# Changes to a nanobody against ThiS

The target was the thiamine biosynthesis protein ThiS from a Poribacteria bacterium.

Target sequence: MLDSLNHKVILVKKKNITISINGKKQEISGNIDLLQLIGSLGFDPTKPGVAVAVNCEVVPQKMWSETRINPDSEIEIIHAVQGG

Starting nanobody: QVQLVESGGGVVQAGGSLRLSCAASGSTSNINMMAWYRQAPGNVRRLVAAIYIKTRSINYEDSVRGRFTISRDNAENTVSLQMNSLKPEDTAIYYCNVVLWDPEEPLLVGSWGQGTQVTVSS

A model of the two together, with the target as the first chain:
Amino acid sequence: MLDSLNHKVILVKKKNITISINGKKQEISGNIDLLQLIGSLGFDPTKPGVAVAVNCEVVPQKMWSETRINPDSEIEIIHAVQGG
Amino acid sequence: QVQLVESGGGVVQAGGSLRLSCAASGSTSNINMMAWYRQAPGNVRRLVAAIYIKTRSINYEDSVRGRFTISRDNAENTVSLQMNSLKPEDTAIYYCNVVLWDPEEPLLVGSWGQGTQVTVSS
């Protein structure tokens, strides 16, 4: 009984990780990369003006698909749309 | 909860063509992105081509633009990669990828195929 319940809880925790996106906490699957995350959040990576940093290091767009996302990562997404 | 079955890999001469296919099954109603990645020996896996379902945008790695075409069959949840003018540098294991989105609980889920080998010889 107890062992089964603990196994189930551990499995769920391993499947999801917690990250910060622009200062807001979010749970995501632990098996995605930065390109998958950015695209699935509704940003269009084919459009100019999107810059992304992971743990204060800017990641060039061509590296997004090979950038793994670790638990507690701090991700900053900057969409350079300037008024005027 | 999404199962991916890849096919179409093999050995081909430089200048030749191959078509990869990937069928997605299971809980497919919330697919947000369908993509092909590849991993060459000694390298990390990286994007080859992607289709973003909501925006209908298509993204290609620079080295394959004009030679590869990604396409999607909505009725079958199948993504294909037509690879023309193949070069030895295209030799890699090619992986199908889908990313799901849940608008009520945004738990992003990525799913991967097992990979299919593409070998381009001179």
């Amino acid at each position: 009984m107890l062992d089964s319940l603990n196994h189930k809880v551990i499995l769920v925790k391993k499947k999801n990780i917690t990250i910060s996106i622009n200062g807001k906490k979010q749970e995501i699957s632990g098996n995605i990369d930065l390109l998958q995350l950015i695209g699935s959040l509704g940003f269009d990576p084919t459009k100019p003006g999107v810059a992304v940093a992971v743990n204060c290091e800017v990641v060039p767009q061509k590296m997004w698909s090979e950038t793994r996302i670790n638990p507690d990562s701090e991700i900053e997404i900057i969409h350079a749309v300037q008024g005027g | 909860q999404v199962q991916l079955v890849e096919s179409g890999g093999g050995v081909v001469q430089a200048g030749g063509s191959l078509r990869l296919s990937c069928a997605a099954s299971g809980s497919t109603s919330n697919i947000n992105m369908m993509a092909w990645y590849r991993q060459a020996p000694g390298n990390v896996r990286r994007l080859v081509a992607a289709i973003y379902i909501k925006t209908r945008s298509i993204n290609y790695e620079d080295s394959v633009r004009g030679r590869f075409t990604i396409s999607r069959d909505n009725a079958e949840n199948t993504v294909s990669l037509q690879m023309n003018s193949l070069k030895p540098e295209d030799t890699a294991i090619y992986y199908c990828n889908v990313v799901l989105w849940d608008p009520e609980e945004p738990l992003l889920v990525g799913s991967w195929g097992q990979g299919t080998q593409v070998t381009v010889s001179s």

Every structure and outcome here came from computational prediction, with nothing measured in a laboratory.

1. The interface after G110V was predicted to be less stable, so the starting design remained the incumbent. Gly110, in the binder's CDR3 loop, had only grazed target Ile32, whereas valine rested against target Ser29 and Ile32. Elsewhere, binder Asn32 lost its hydrogen bond to the backbone of target Gly39, and binder Tyr37 traded contact with target Ser65 for Gln36. Making room for a branched side chain may have disturbed the wider fit.

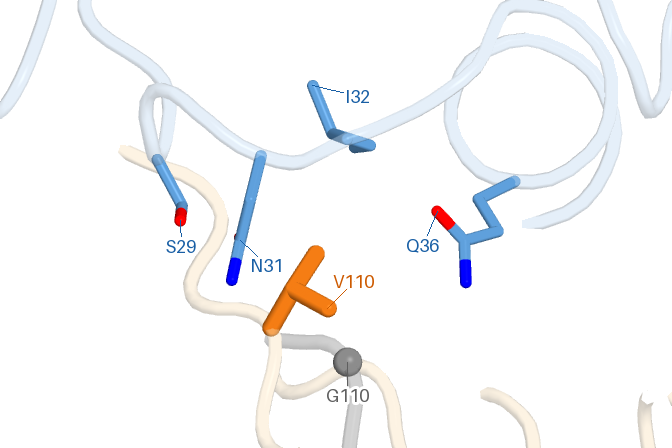
G110V is shown with the old residue in gray, the new one in orange, and target Ser29, Asn31, Ile32 and Gln36 in blue. The close-ups each come from a single predicted structure, whose polar contacts are dashed; a bond that most other predictions lack is treated as absent in the text.

2. After V99L/V109I/G110L, the predicted affinity was far lower than the incumbent's. Of these CDR3 residues, Val99 had lain against target Gln36 and Ser40, Val109 had lacked a steady partner, and Gly110 had skimmed target Ile32. The variant could not be placed reliably on the target. All three changes added bulk, which suggested crowding, but none could be blamed individually.

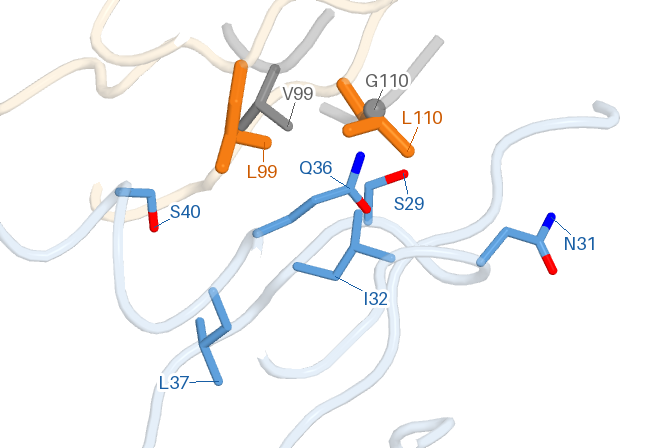
V99L/G110L is shown with target Ser29, Asn31, Ile32, Gln36, Leu37 and Ser40.

3. In the L107N variant, the binder's modelled hold on the target was weaker. Leu107 in CDR3 had leaned on target Asn16 and Ile28. Asparagine hydrogen-bonded to that same Asn16 and touched target Glu27 and Ile28, while binder Asn32 again lost its bond to target Gly39. A polar group gives up bonds to water when it enters an interface, so the new hydrogen bond may have brought little net benefit.

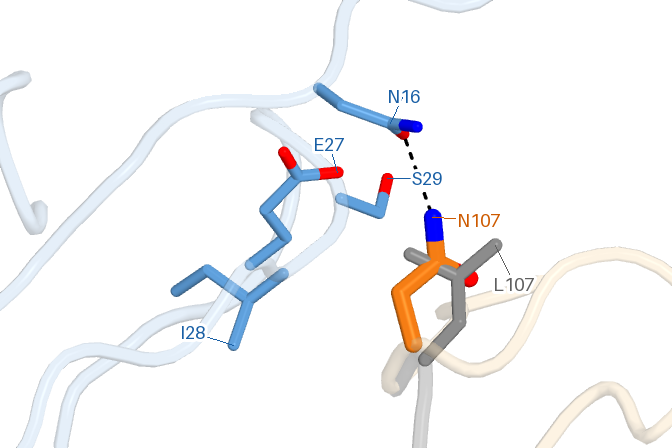
L107N is shown beside target Asn16, Glu27, Ile28 and Ser29.

4. For the G110N variant, binding was computed to be weaker than the incumbent's. Where glycine had hardly reached the target, asparagine lay against target Ile32 and formed hydrogen bonds to target Gln36 and the Asn31 backbone. The bond from binder Asn32 to target Gly39 disappeared once more. Since both a polar and a nonpolar replacement had fared worse, position 110 probably benefited from glycine's small size or backbone freedom.

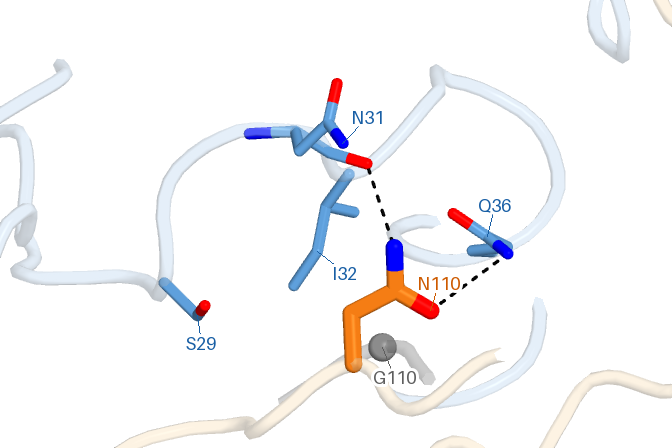
G110N is shown among target Ser29, Asn31, Ile32 and Gln36.

5. Carrying M33Y, the binder was predicted to interact far more weakly than the incumbent, which was still the starting design. Met33 in CDR1 had made no consistent contact with the target, and the variant yielded no trustworthy bound arrangement. The contacts therefore did not explain the drop, although a rigid aromatic ring may not have fitted where flexible methionine did.

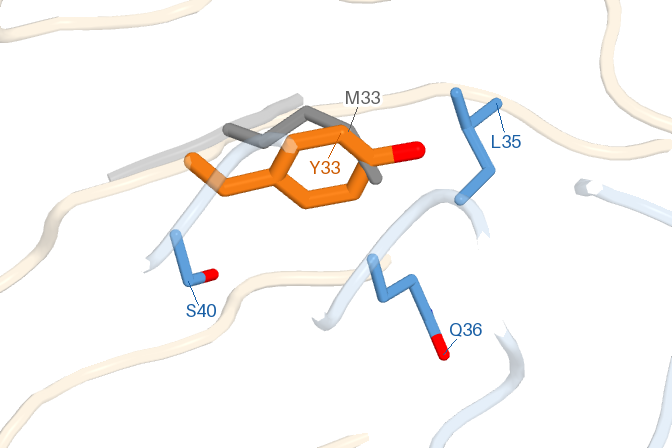
M33Y is shown with target Leu35, Gln36 and Ser40.

6. The modelled interface after S57T/P106E/L107S was plausibly more stable, and this variant became the incumbent. In CDR2, Thr57 kept serine's hydrogen bond to target Asp44 and its contact with target Thr46, and also nestled against Asp44. In CDR3, Pro106 had only brushed target Gln26 and Glu27, whereas Glu106 bonded to Gln26 through its backbone. Ser107 touched target Glu27 in place of leucine's partners, Asn16 and Ile28. The binder also shifted: its Lys54 reached target Gly42 and the Ser40 backbone, while its Leu108 left target Ile32 and its Asn32 lost the bond to target Gly39. Removing proline may have freed the loop to pair with the target strand, but no change was tested alone.

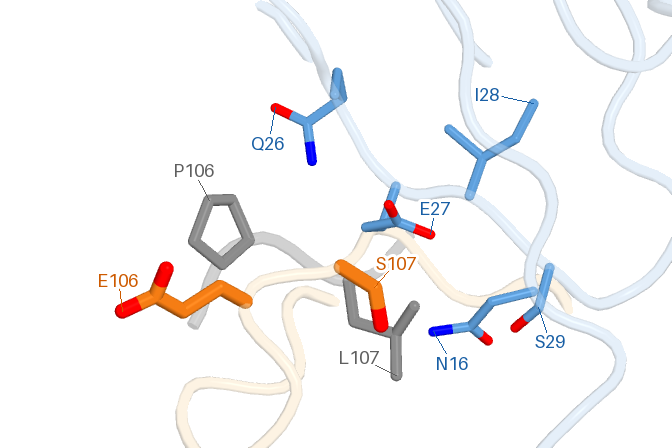
P106E/L107S is shown alongside target Asn16, Gln26, Glu27, Ile28 and Ser29.

7. After I58N, the expected affinity was about the same, and the change was not kept. Isoleucine and asparagine at this CDR2 position both made only glancing contact with target Thr46. Tolerance of such different chemistry suggested that the side chain contributed little to the interface.

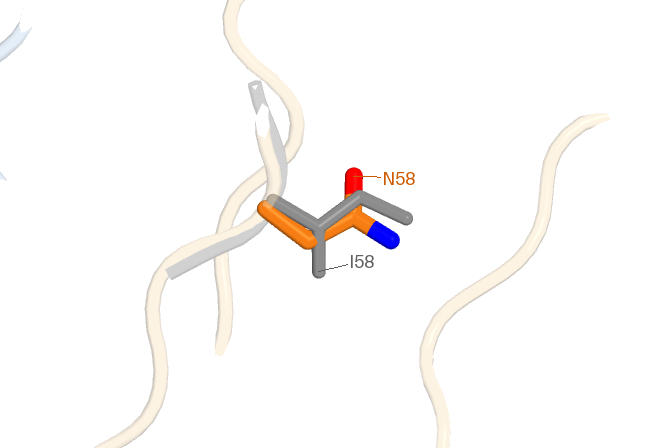
I58N is shown with no target residue near enough to be drawn.

8. In the L108I variant, the predicted hold on the target was stronger, making it the new incumbent. Both CDR3 residues formed backbone-to-backbone hydrogen bonds with target Glu27 and Ser29, but leucine's side chain had met target Ser40, while isoleucine's settled against Gln26 and Ile28 on the target strand. Nearby bonds rearranged, leaving the backbone of binder Gly110 bonded to target Ser29 and Asn31, and moving binder Trp112's bond from the backbone of target Gly30 to that of Asn31. Isoleucine branches at its beta carbon and favors extended conformations, which plausibly suited this strand pairing.

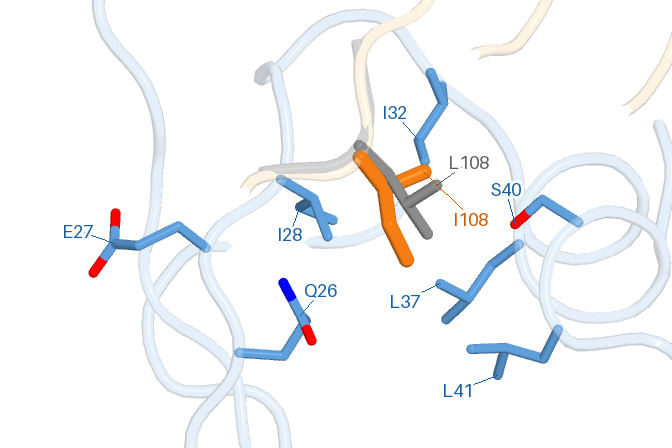
L108I is shown with target Gln26, Glu27, Ile28, Ile32, Leu37, Ser40 and Leu41.

9. Binding of the S107D variant was predicted to be weaker than the incumbent's. Aspartate preserved serine's contact with target Glu27 and added a hydrogen bond to target Asn16, and binder Val99 gained contact with target Ser40. Placing a negative charge beside Glu27 may have outweighed these additions. As with asparagine at this position, bonding to target Asn16 did not bring an improvement.

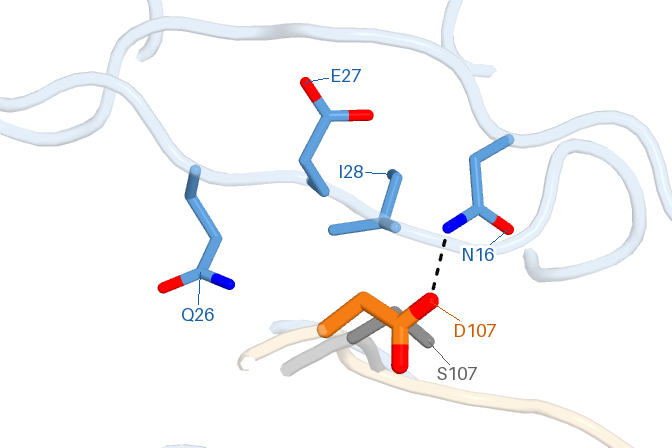
S107D is shown near target Asn16, Gln26, Glu27 and Ile28.

10. With Y52D, the binder's computed interaction was far weaker than that of the incumbent. Tyr52 in CDR2 had rested on target Gly39 and Pro45, and the variant had no dependable position on the target. Glycine and proline offer a surface that a flat ring can cover, but no positive charge to welcome a carboxylate. Aspartate probably both removed useful packing and introduced a poorly matched charge.

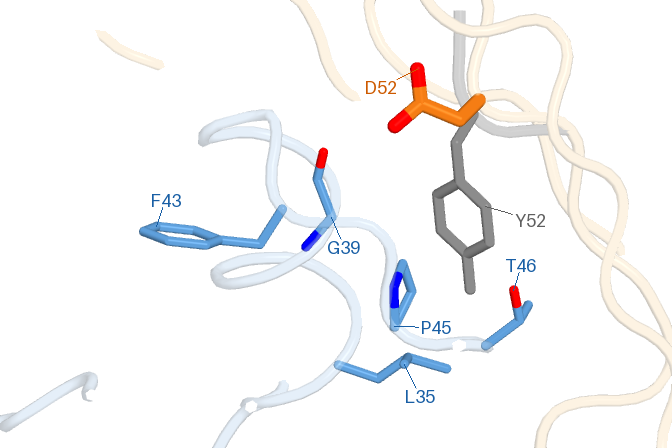
Y52D is overlaid on the earlier design's pose, with target Leu35, Gly39, Phe43, Pro45 and Thr46.

11. The interface after K54R was predicted to be about as stable as before, so lysine stayed. Arginine at this CDR2 position touched target Gly42. Lysine showed no steady contact in this comparison, although it reached target Ser40 and Gly42 in others. The two long, positively charged side chains seemed roughly interchangeable here.

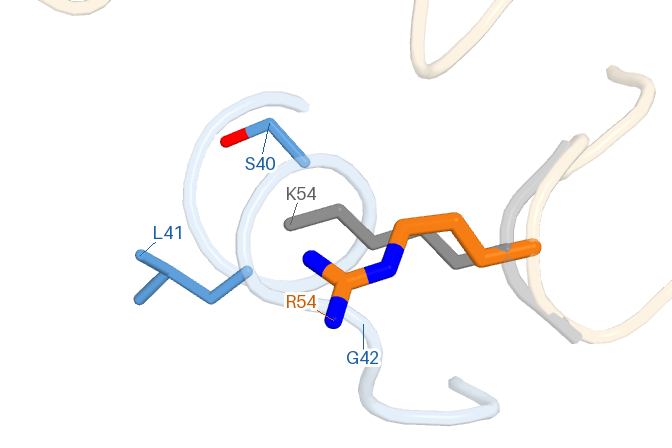
K54R is shown beside target Ser40, Leu41 and Gly42.

12. After M33I, the computed affinity was higher, and the change was carried forward. By this stage binder Met33 touched target Gln36, and isoleucine extended that contact to Gly39 and Ser40 on the same target helix. The gain came despite lost packing between binder Tyr37 and target Asp33, and between binder Leu47 and target Leu35. A compact, branched side chain apparently fitted the helix surface better than slender methionine or the bulky tyrosine tried earlier.

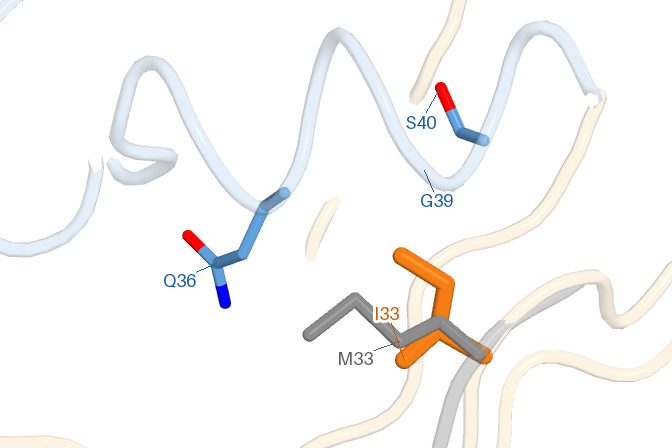
M33I is shown with target Gln36, Gly39 and Ser40.

13. In the Y52W variant, the binder's hold was expected to be weaker than the new incumbent's. Tryptophan retained tyrosine's contacts with target Gly39 and Pro45 and also reached target Leu35. However, binder Lys54 lost target Ser40 and Gly42, and binder Thr55 came away from target Asp44. The larger ring may have gained its extra contact by displacing the rest of CDR2.

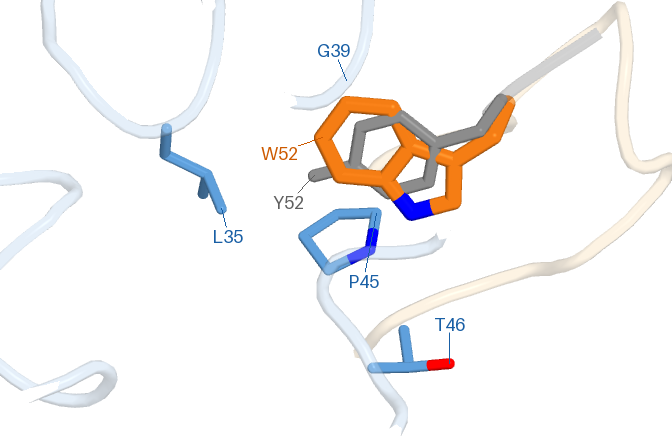
Y52W is shown among target Leu35, Gly39, Pro45 and Thr46.

14. For N32Q/I33Y/I58L, predicted binding fell far below the incumbent's. Binder Gln32 met target Ser40 as asparagine had, and binder Leu58 stayed at the fringe of target Thr46. Binder Tyr33 kept only target Gln36, giving up isoleucine's contacts with Gly39 and Ser40, and binder Lys54 lost its bond to the target backbone. Tyrosine was the likeliest cause given the M33Y result, although the other changes could not be excluded.

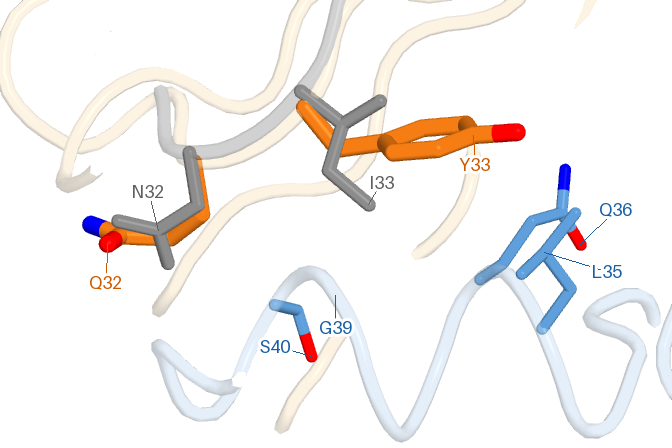
N32Q/I33Y is shown with target Leu35, Gln36, Gly39 and Ser40.

15. Carrying T57E, the binder formed a weaker modelled interaction than the incumbent did. Threonine had hydrogen-bonded to target Asp44, whereas glutamate still touched that residue but brought a like charge close to it. Binder Lys54 and Thr55 also lost their target contacts, though binder Leu47 regained target Leu35. Serine and threonine can both donate a hydrogen bond to a carboxylate, and replacing that donor with a repelling charge probably loosened CDR2.

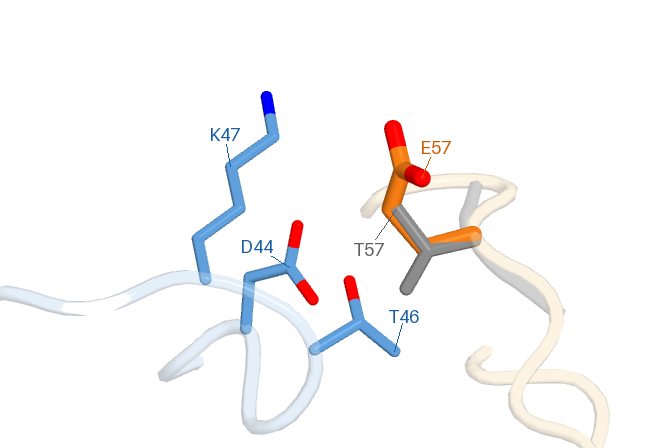
T57E is shown near target Asp44, Thr46 and Lys47.

16. The computed interface after V109L was plausibly as stable as before, and valine was retained. Val109 in CDR3 had only skirted target Ser29. Leucine also approached target Lys14 and Asn16, but all these contacts were faint, consistent with a side chain at the margin of the interface.

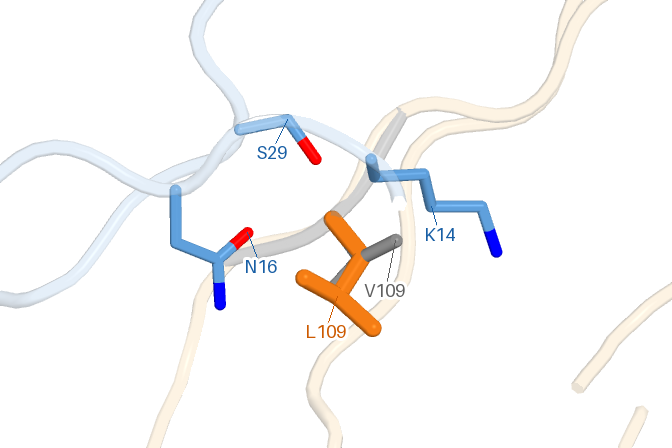
V109L is shown beside target Lys14, Asn16 and Ser29.

17. After T55L/V99K/V109T, the predicted affinity was far lower, and the incumbent stood. Binder Thr55 had lain against target Asp44, binder Val99 against target Gln36, and binder Val109 loosely beside target Ser29. No reliable complex emerged to show the new contacts. Burying lysine's charge against the helix could have been costly, as could putting leucine beside an aspartate, but the effects could not be separated.

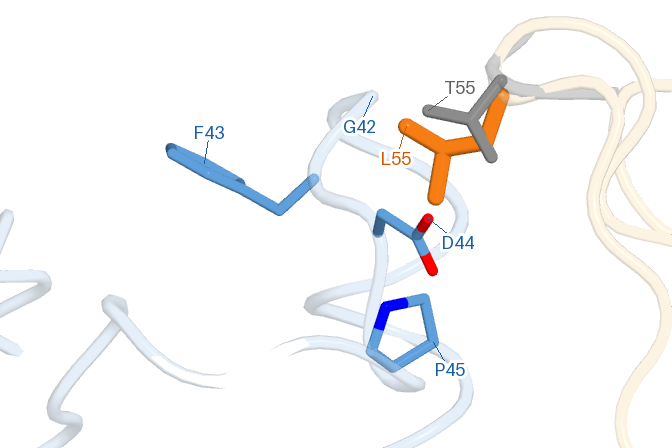
T55L is overlaid on the earlier design's pose, with target Gly42, Phe43, Asp44 and Pro45.

The best design overall carried M33I/S57T/P106E/L107S/L108I. Its interface was modelled with confidence, and it was predicted to bind far better than the starting nanobody.

Final sequence: QVQLVESGGGVVQAGGSLRLSCAASGSTSNINIMAWYRQAPGNVRRLVAAIYIKTRTINYEDSVRGRFTISRDNAENTVSLQMNSLKPEDTAIYYCNVVLWDPEEESIVGSWGQGTQVTVSS

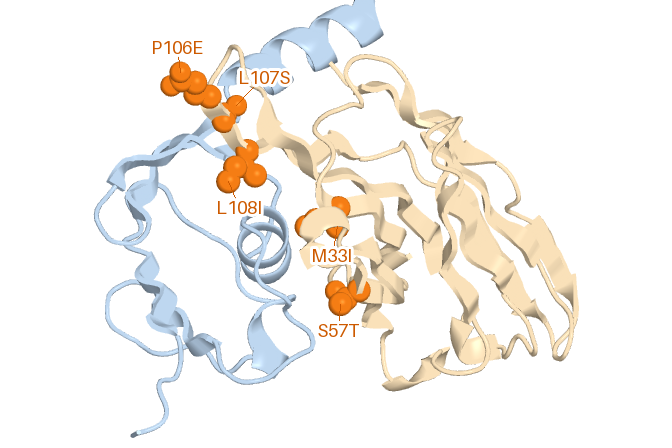
The whole final complex is shown with the target in pale blue, the binder in pale orange, and the side chains that differ from the start as orange spheres.

The predictions favored a binder that engaged a strand, a helix and the following loop of the target. Along target Gln26 to Asn31, binder positions 106, 108 and 110 supplied backbone hydrogen bonds, with support from Trp112. Isoleucine was preferred to leucine at 108, and glycine to valine or asparagine at 110. Binder Glu106 and Ser107 were supported only as a set with Thr57.

Against the target helix and Pro45, the models favored compact, branched isoleucine at binder position 33 and tyrosine at 52. Binder Val99 also sat on this helix, though it was only ever replaced alongside other changes. Target Asp44 appeared best served by a small hydroxyl-bearing residue at binder position 57. The final interface also held hydrogen bonds from binder Tyr37 to target Asp33 and from binder Asn97 to target Gln36, plus a salt bridge from binder Arg46 to target Glu66, none of them tested by substitution.

The predictions argued against acidic residues at binder positions 52, 57 and 107, asparagine at 107, tyrosine at 33 and tryptophan at 52, while the single changes at 54, 58 and 109 made little difference. Added contacts often accompanied a worse outcome, so the models seemed to favor side chains that matched the local space and charge over those that simply reached more of the target.